Notebook on a nanobody against a DUF5655 domain-containing protein

The target is a DUF5655 domain-containing protein from an unclassified member of the Chloroflexota.

Target, numbered from the first residue shown: MEQLDPVILRITKSQIAFYHRRAFAWAWIPSRYLPRATAPLVLSLSLHRRDPSTRWKEIVEPAAGHFMHHLELFSVDQLDVQLLGWLQEAFILAG

Starting binder, a nanobody, numbered sequentially in the same way: DVQLQASGGGSVQAGGSLRLSCVASQNISDFALLGWYRQVPGSQRERVALILFDRALYAGSVEGRFTISRDNAKNSIYLQMNNLKPEDSAVYYCRALSDRDYWGQGTQVTVSS

Co-folded model of the target and the binder:
């Protein structure tokens, strides 16, 4: 996120949405929506494919051909080159 | 424009503590991300601690030793650093992100063994 320009942010009390013409990634608070959530934050991003990595907590297909990938965040160490690559893919697909 | 002024650095022996402060020239209550980063000469700036909303994330190397906090009434971001180690020596930068990205000028932390 920090290295992707231009990105437009839309901020609420519980969610940050990241836009490149359309929203492609979200940071949100799982405990507001999931009563037993332990992660402080979840990062979600939309790809046109189901990525095979075991890092994803969950992948759902809310619309045909659109796969929402969810990653629980516990540490800033998780914001690595692999995650940046996925965010860049989502960014490109949104534009 | 928001200006960020970092302070609180200094020299300390290993095992010691320091508290970094970052004062914003404007209200910080609306920023999506507040954080502290650090950089050793010749290396890339690395993430130390971030606040998104009221949730804090830490680098594994500082977890349990450092605490990031904010005081919206004082327009300030803090980093409490306990049990400091020589590898914590760096210039520490504060950051505030909304629709624009703001950085402080840095404050030097030096930890001697």
């Amino acid at each position: 996120m920090e290295q992707l320009d231009p990105v437009i942010l839309r901020i609420t009390k519980s969610q940050i949405a990241f836009y490149h013409r359309r929203a492609f990634a979200w940071a949100w608070i799982p405990s507001r929506y999931l009563p037993r959530a332990t992660a402080p934050l979840v990062l979600s991003l939309s790809l046109h494919r189901r990525d095979p990595s075991t890092r994803w907590k969950e992948i759902v297909e809310p619309a045909a051909g659109h796969f929402m990938h969810h990653l629980e965040l516990f540490s800033v160490d998780q914001l690595d080159v692999q995650l940046l690559g996925w965010l860049q893919e989502a960014f490109i697909l949104a534009g | 424009d928001v200006q960020l002024q970092a302070s609180g650095g200094g020299s300390v022996q290993a095992g010691g503590s320091l508290r970094l402060s970052c004062v914003a020239s404007q209200n910080i209550s609306d920023f999506a991300l507040l954080g502290w980063y650090r950089q050793v000469p010749g290396s890339q700036r690395e993430r130390v601690a971030l606040i998104l909303f009221d949730r804090a994330l830490y680098a594994g190397s500082v977890e349990g030793r450092f605490t990031i906090s904010r005081d919206n009434a004082k327009n300030s971001i803090y980093l409490q650093m306990n049990n400091l180690k020589p590898e914590d020596s760096a210039v520490y930068y504060c950051r505030a992100l909304s629709d624009r990205d703001y950085w402080g000028q840095g404050t030097q932390v030096t930890v001697s063994s």

Every structure and every outcome below is a model's computed view of the interface; nothing here has been measured at the bench.

The first mutant carries one edit, in the second CDR loop. When F53→L is introduced, the complex with the target is predicted to be tighter. F53 of the binder packs on the target's K13, S14, Q15, I16, A27, I29 and L41. L53 keeps S14, Q15, I16, I29 and L41, gives up K13 and A27, and gains W28. The likely reason is that a smaller, flexible greasy side chain suits this mixed patch better than a flat ring. L53 is carried forward in the reference.

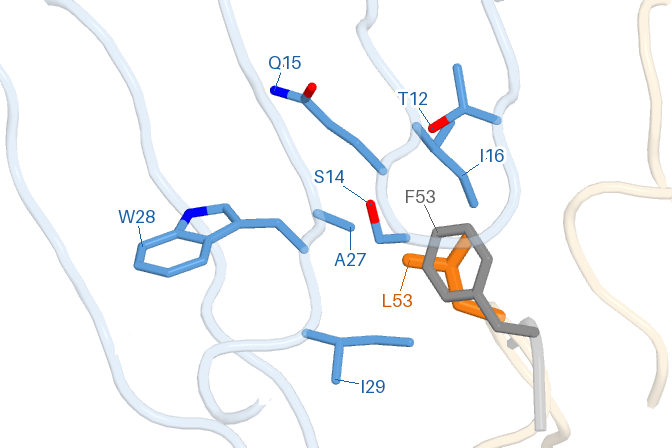
Close-up of F53→L, with the old side chain in gray, the new one in orange and the target's residues in blue, among them S14, Q15, I16, W28 and I29. In every panel, a dashed line is a polar contact in that particular model; only those that persist from model to model count as bonds in the text.

The next mutant returns to position 53 and also edits the third CDR loop. Assuming the binder acquires L53→Y and D99→S, the complex with the target is predicted to be far less stable. Y53 still packs on S14, Q15, I16 and I29, adds I11, and its side chain hydrogen-bonds to the target backbone at T12, K13, S14 and Q15. It loses W28 and L41. Position 99 has no steady target contact before or after, though nearby L97 now packs on E2. The new hydrogen bonds evidently don't make up the difference in the model, and the two edits can't be separated. The reference stays as it was.

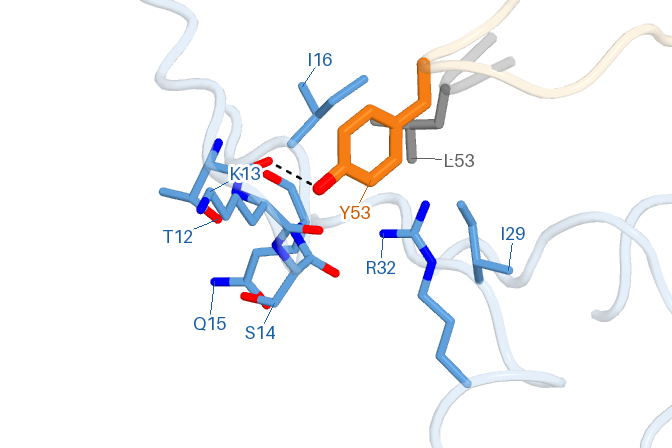
Close-up of L53→Y, with target residues T12, K13, S14, Q15, I16, I29 and R32.

Position 57 lies near the end of the second CDR loop. If we introduce L57→I, what we will see, according to the model, is much looser binding. In the reference, L57 packs on the target's P40, L41, L73, F74 and S75, a mostly greasy pocket. With I57 the model can't settle on a reliable placement, so there are no new contacts to read. Isoleucine is as greasy as leucine and about the same size, so the difference presumably lies in the shape of the side chain. The edit is dropped.

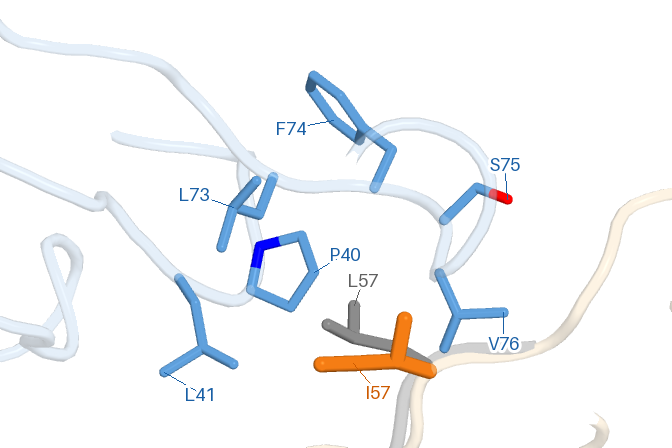
Close-up of L57→I, laid onto the earlier design's pose, with target residues P40, L41, L73, F74, S75 and V76.

Three edits come together in the next mutant. Binding strength for the L50→A, L53→F and D101→Y variant seems lower than for the reference, as predicted. L50 packs on the target's V76, and A50 only grazes it. F53 recovers K13 but loses W28 and L41. Y101 packs on E2, where D101 had no steady contact, and the binder's D54 forms a salt bridge with the target's R32. These gains don't offset the rest. A shorter side chain at 50 plausibly costs greasy contact, but no single edit can be blamed. The reference is unchanged.

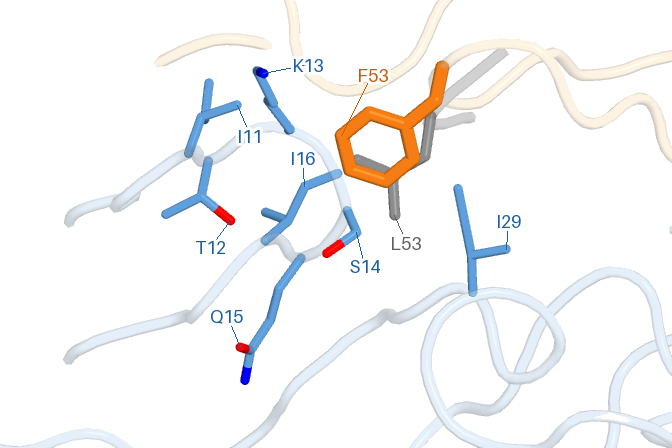
Close-up of L53→F, with target residues I11, T12, K13, S14, Q15, I16 and I29.

Two more positions in the second CDR loop are edited at once. The L52→H and Y58→N variant's predicted engagement with the target likely fades badly. L52 packs on L41 in the reference. Y58 works through its backbone, which hydrogen-bonds to S75 and pairs with the backbone of V76. Neither H52 nor N58 is placed with any confidence, so those contacts can't be counted on. Putting a polar histidine beside greasy L41 may be part of the problem, but the pair leaves the shares unknown. L52 and Y58 stay.

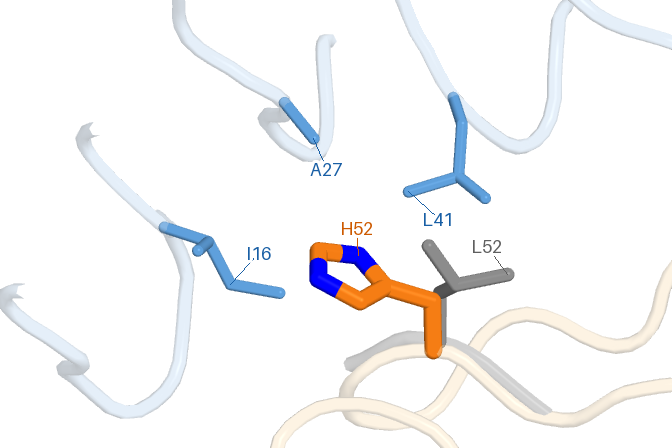
Close-up of L52→H, laid onto the earlier design's pose, with target residues I16, A27 and L41.

Position 57 comes up again, alone. The L57→A change seems to hurt a great deal, by the model's estimate. L57 reaches P40, L41, L73, F74 and S75 of the target, while the model gives A57 no dependable position. Alanine is greasy but much shorter, so it probably can't fill the space that leucine occupies. The reference keeps L57.

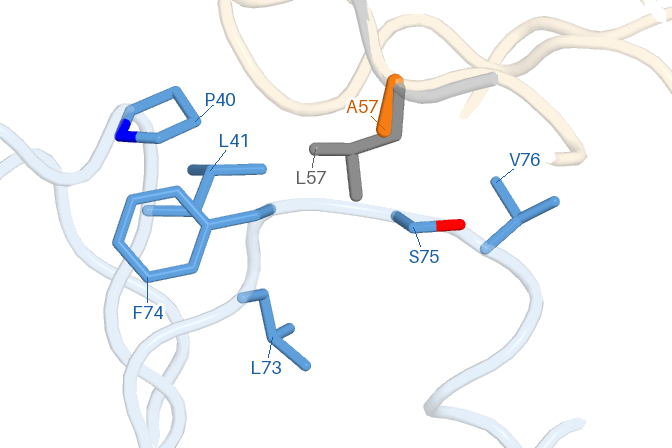
Close-up of L57→A, with target residues P40, L41, L73, F74, S75 and V76.

The next mutant spans positions 55 to 59. When R55→H, L57→V and A59→S are introduced, the complex with the target is predicted to be much weaker. H55 keeps the contacts of R55 with I29, P40 and L41, and removes a positive charge that sat close to the target's R32. S59, like A59, only skims S75, V76 and D77. The visible loss is at 57, where V57 holds L73 and S75 and picks up V76 but lets go of P40, L41 and F74. Valine's smaller side chain may be the reason, though the three edits were never split. None is kept.

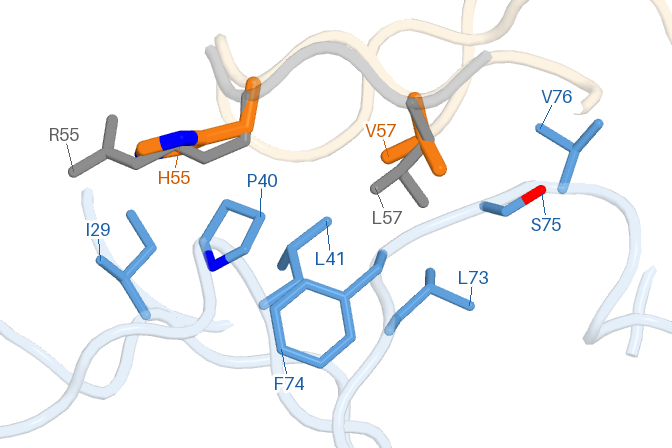
Close-up of L57→V and R55→H, with target residues I29, P40, L41, L73, F74, S75 and V76.

Here position 53 is edited by itself. Assuming the binder acquires L53→H, the complex with the target is predicted to be less stable. H53 hydrogen-bonds through its side chain to the target backbone at T12 and K13, and packs on K13, S14, Q15, I16 and I29. W28 and L41 are lost. The binder's D54 also gains a salt bridge with R32. Swapping a greasy side chain for a polar ring probably costs more here than the new polar contacts return. L53 remains in the reference.

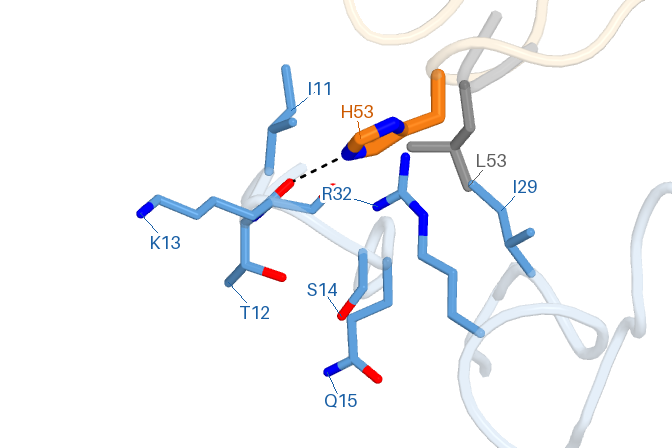
Close-up of L53→H, with target residues I11, T12, K13, S14, Q15, I29 and R32.

An edit in the first CDR loop joins one at 53. If we introduce F31→Y and L53→F, what we will see, on the model's reckoning, is looser binding. Position 31 has no steady target contact with either residue. F53 packs on K13, S14, Q15, I16, I29 and L41, so it gains K13 and loses W28, and D54 again forms a salt bridge with R32. The ring at 53 is the likelier cost, since F53→L alone was predicted to help, but F31→Y isn't tested alone. The reference stands.

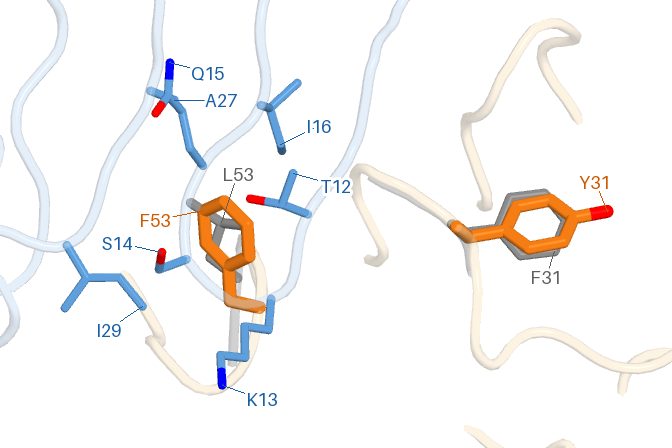
Close-up of L53→F and F31→Y, with target residues T12, K13, S14, Q15, I16, A27 and I29.

The next two edits are neighbors at the end of the second CDR loop. Predicted binding strength for the Y58→D and A59→Y variant seems far lower than for the reference. The backbone of Y58 bonds with S75 and V76 of the target, and A59 lies lightly against S75, V76 and D77. Neither D58 nor Y59 has a trustworthy placement. A bulky tyrosine may be hard to fit where alanine sits so close, but the result belongs to the pair. Both edits are set aside.

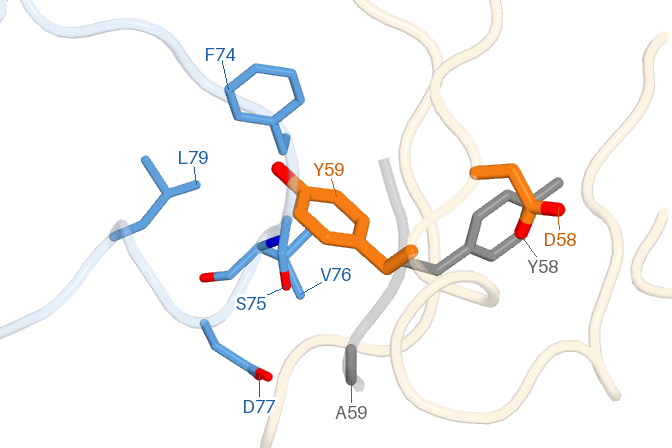
Close-up of A59→Y and Y58→D, laid onto the earlier design's pose, with target residues F74, S75, V76, D77 and L79.

This mutant edits the first and second CDR loops. The A32→W and L57→K variant's engagement with the target likely fades sharply, the model suggests. A32 is a small residue packed on the target's I11 and I16, and L57 sits among P40, L41, L73, F74 and S75. The model is unsure where either W32 or K57 goes. A charged lysine is a poor match for greasy neighbors, which may explain some of the loss; how much comes from the tryptophan is open. The reference keeps A32 and L57.

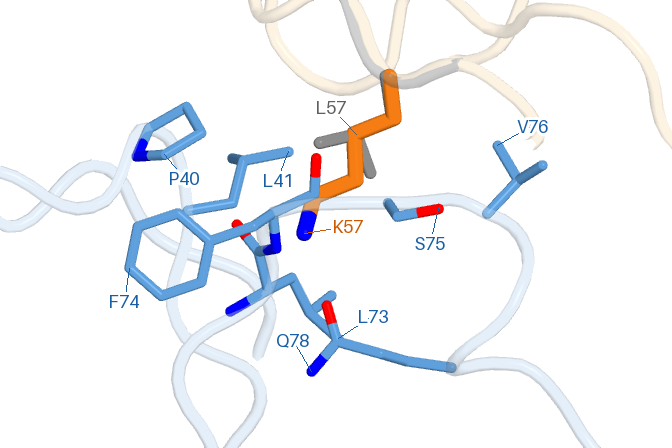
Close-up of L57→K, laid onto the earlier design's pose, with target residues P40, L41, L73, F74, S75, V76 and Q78.

Two leucines of the second CDR loop are edited together. The L53→K and L57→H change seems to hurt a great deal in the prediction. L53 packs on S14, Q15, I16, W28, I29 and L41, and L57 on P40, L41, L73, F74 and S75. With K53 and H57, neither side chain is confidently placed. Both edits put polar groups where the reference has greasy ones, a likely cause, though the two can't be weighed separately. The reference is not altered.

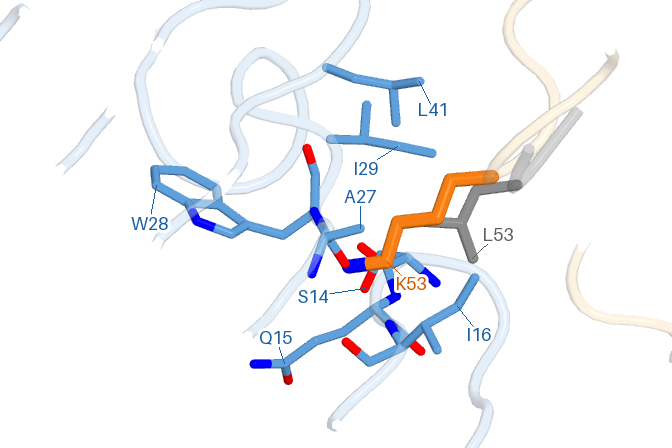
Close-up of L53→K, laid onto the earlier design's pose, with target residues S14, Q15, I16, A27, W28, I29 and L41.

Three edits arrive together, two in the second CDR loop and one in the third. When D54→T, R55→A and D101→S are introduced, the complex with the target is predicted to be tighter. A55 packs on P40 and L41 but gives up I29. T54 now brushes I29 and S101 brushes E2, where the aspartates had no steady contact. Elsewhere L53 loses W28 and L41, and L57 loses L41. So the contact list shrinks while the prediction improves. One possible reason is relief of repulsion, since R55 sat near the target's R32, but the three edits share the credit. All three enter the reference.

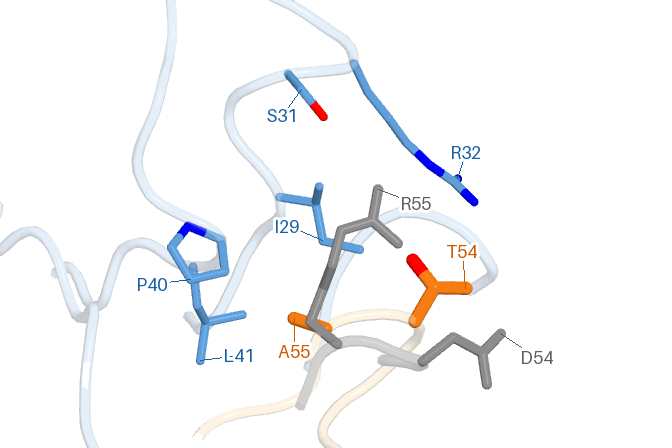
Close-up of R55→A and D54→T, with target residues I29, S31, R32, P40 and L41.

From this new reference, the next mutant edits positions 31, 53 and 58. Assuming the binder acquires F31→L, L53→Q and Y58→W, the complex with the target is predicted to be far less stable. L31 grazes I11 just as F31 did, and W58 keeps the backbone bonds to S75 and V76. L53 had packed on Q15, I16 and I29; Q53 makes only light contact with I11, K13, S14, I29 and R32. A55 gains I29, while A32 loses I16. A polar side chain at 53 probably contributes, but the edits remain tied together. The reference holds.

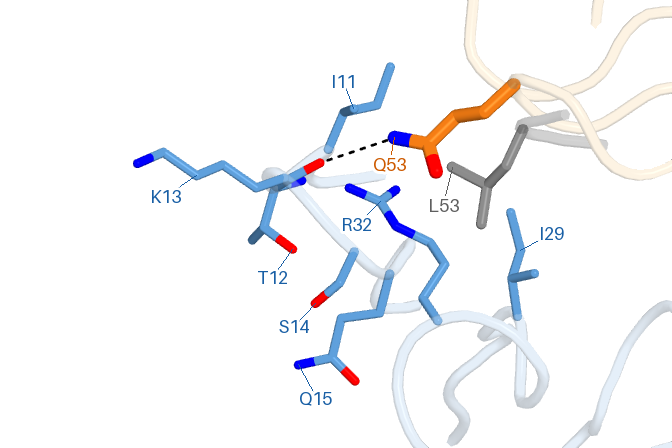
Close-up of L53→Q, with target residues I11, T12, K13, S14, Q15, I29 and R32.

Positions 53 and 55 are edited in the same mutant. If we introduce L53→K and A55→R, what we will see, by prediction, is much looser binding. L53 packs on Q15, I16 and I29, and A55 on P40 and L41; neither K53 nor R55 gets a firm position. The pair adds two positive charges to a region that includes the target's K13 and R32, so repulsion is a reasonable suspicion. The edits are not carried forward.

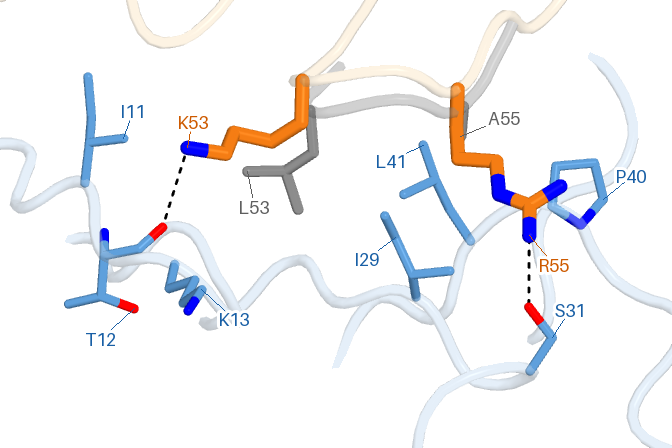
Close-up of L53→K and A55→R, with target residues I11, T12, K13, I29, S31, P40 and L41.

Position 55 is now edited alone. Binding strength for the A55→G variant seems far lower than for the reference, according to the model. A55 packs on P40 and L41. G55 merely skims them, along with I29. Glycine has no side chain to offer, so even alanine's small greasy group appears to matter here. A55 stays.

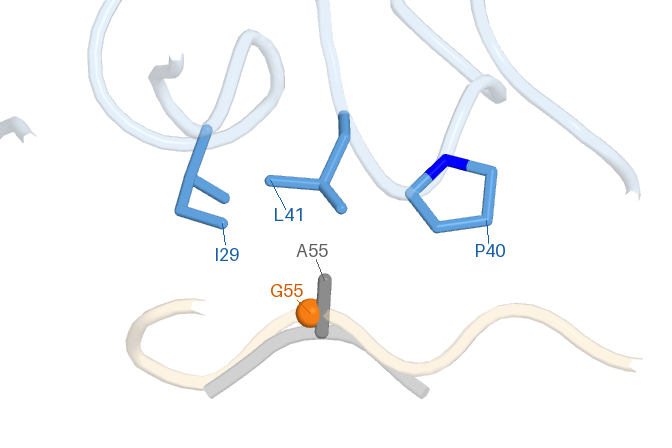
Close-up of A55→G, with target residues I29, P40 and L41.

The next mutant pairs the first CDR loop with position 58. The A32→L and Y58→L variant's predicted engagement with the target likely fades badly. L32 keeps I11 and I16 and adds L9, and L58 keeps both backbone interactions, with S75 and V76. On contacts alone this looks at least as good as the reference, so the contacts don't explain the result, and neither edit can be singled out. The reference retains A32 and Y58.

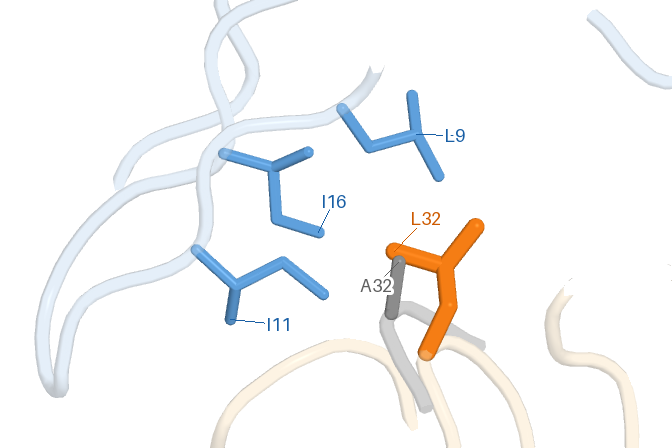
Close-up of A32→L, with target residues L9, I11 and I16.

This mutant edits the first and third CDR loops. The S29→D and D99→N change seems to help, on the model's prediction. Position 29 has no steady target contact before or after. D99 had none either, but the side chain of N99 hydrogen-bonds to the target backbone at L9, and L53 packs on W28 again. The new hydrogen bond is a plausible reason, though S29→D was not tested apart from it. Both edits join the reference.

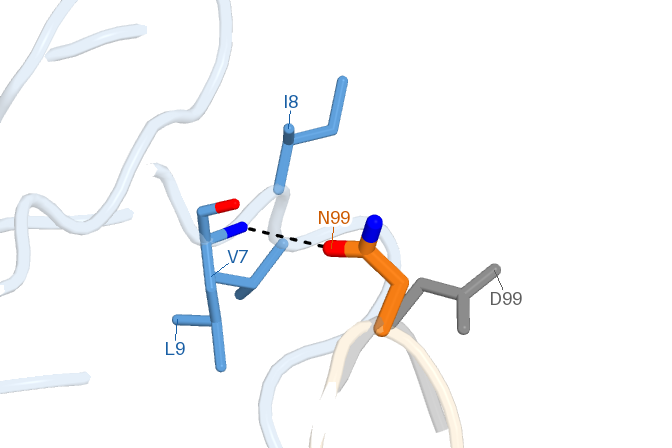
Close-up of D99→N, with target residues V7, I8 and L9.

This last mutant is the overall best, and its complex is predicted to be far tighter than the starting one. It combines F53→L, D54→T, R55→A, D101→S, S29→D and D99→N.

Final binder: DVQLQASGGGSVQAGGSLRLSCVASQNIDDFALLGWYRQVPGSQRERVALILLTAALYAGSVEGRFTISRDNAKNSIYLQMNNLKPEDSAVYYCRALSNRSYWGQGTQVTVSS

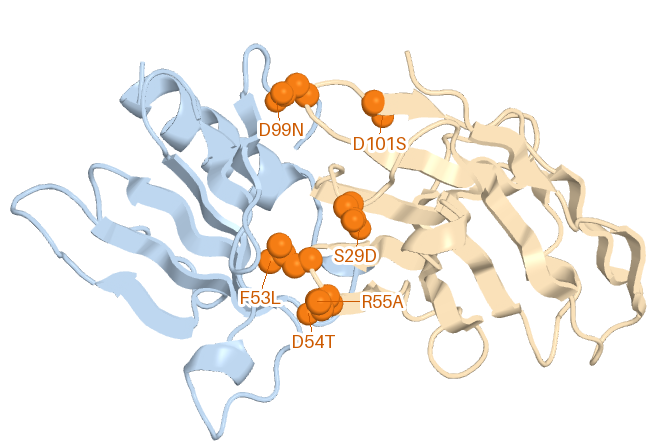
The whole final complex, target in pale blue and binder in pale orange, with the side chains that differ from the start shown as orange spheres.

Taken together, the predictions favor a binder whose second CDR loop lays small and medium greasy side chains on this target. Position 57 wants leucine, against P40, L73 and F74: isoleucine and alanine each fail alone, and valine, lysine and histidine fail in company. Position 53 also favors leucine, near Q15, I16, W28 and I29. Phenylalanine and histidine are predicted to be worse there, and tyrosine, lysine and glutamine appear only in losing combinations. Extra hydrogen bonds at 53 don't rescue the polar rings. Position 55 suits alanine, against P40 and L41; glycine is too little, and arginine is doubtful near R32. L50 on V76 and L52 on L41 look worth keeping greasy, though their edits were never tested alone. The same doubt covers A32, beside I11 and I16, and Y58, whose backbone meets S75 and V76; every combination that changed either one lost. At the edge, asparagine at 99 may help by bonding to the backbone at L9, and R95 keeps a salt bridge with E2. What to avoid is polar or charged groups in the greasy pockets, and trusting a longer contact list by itself.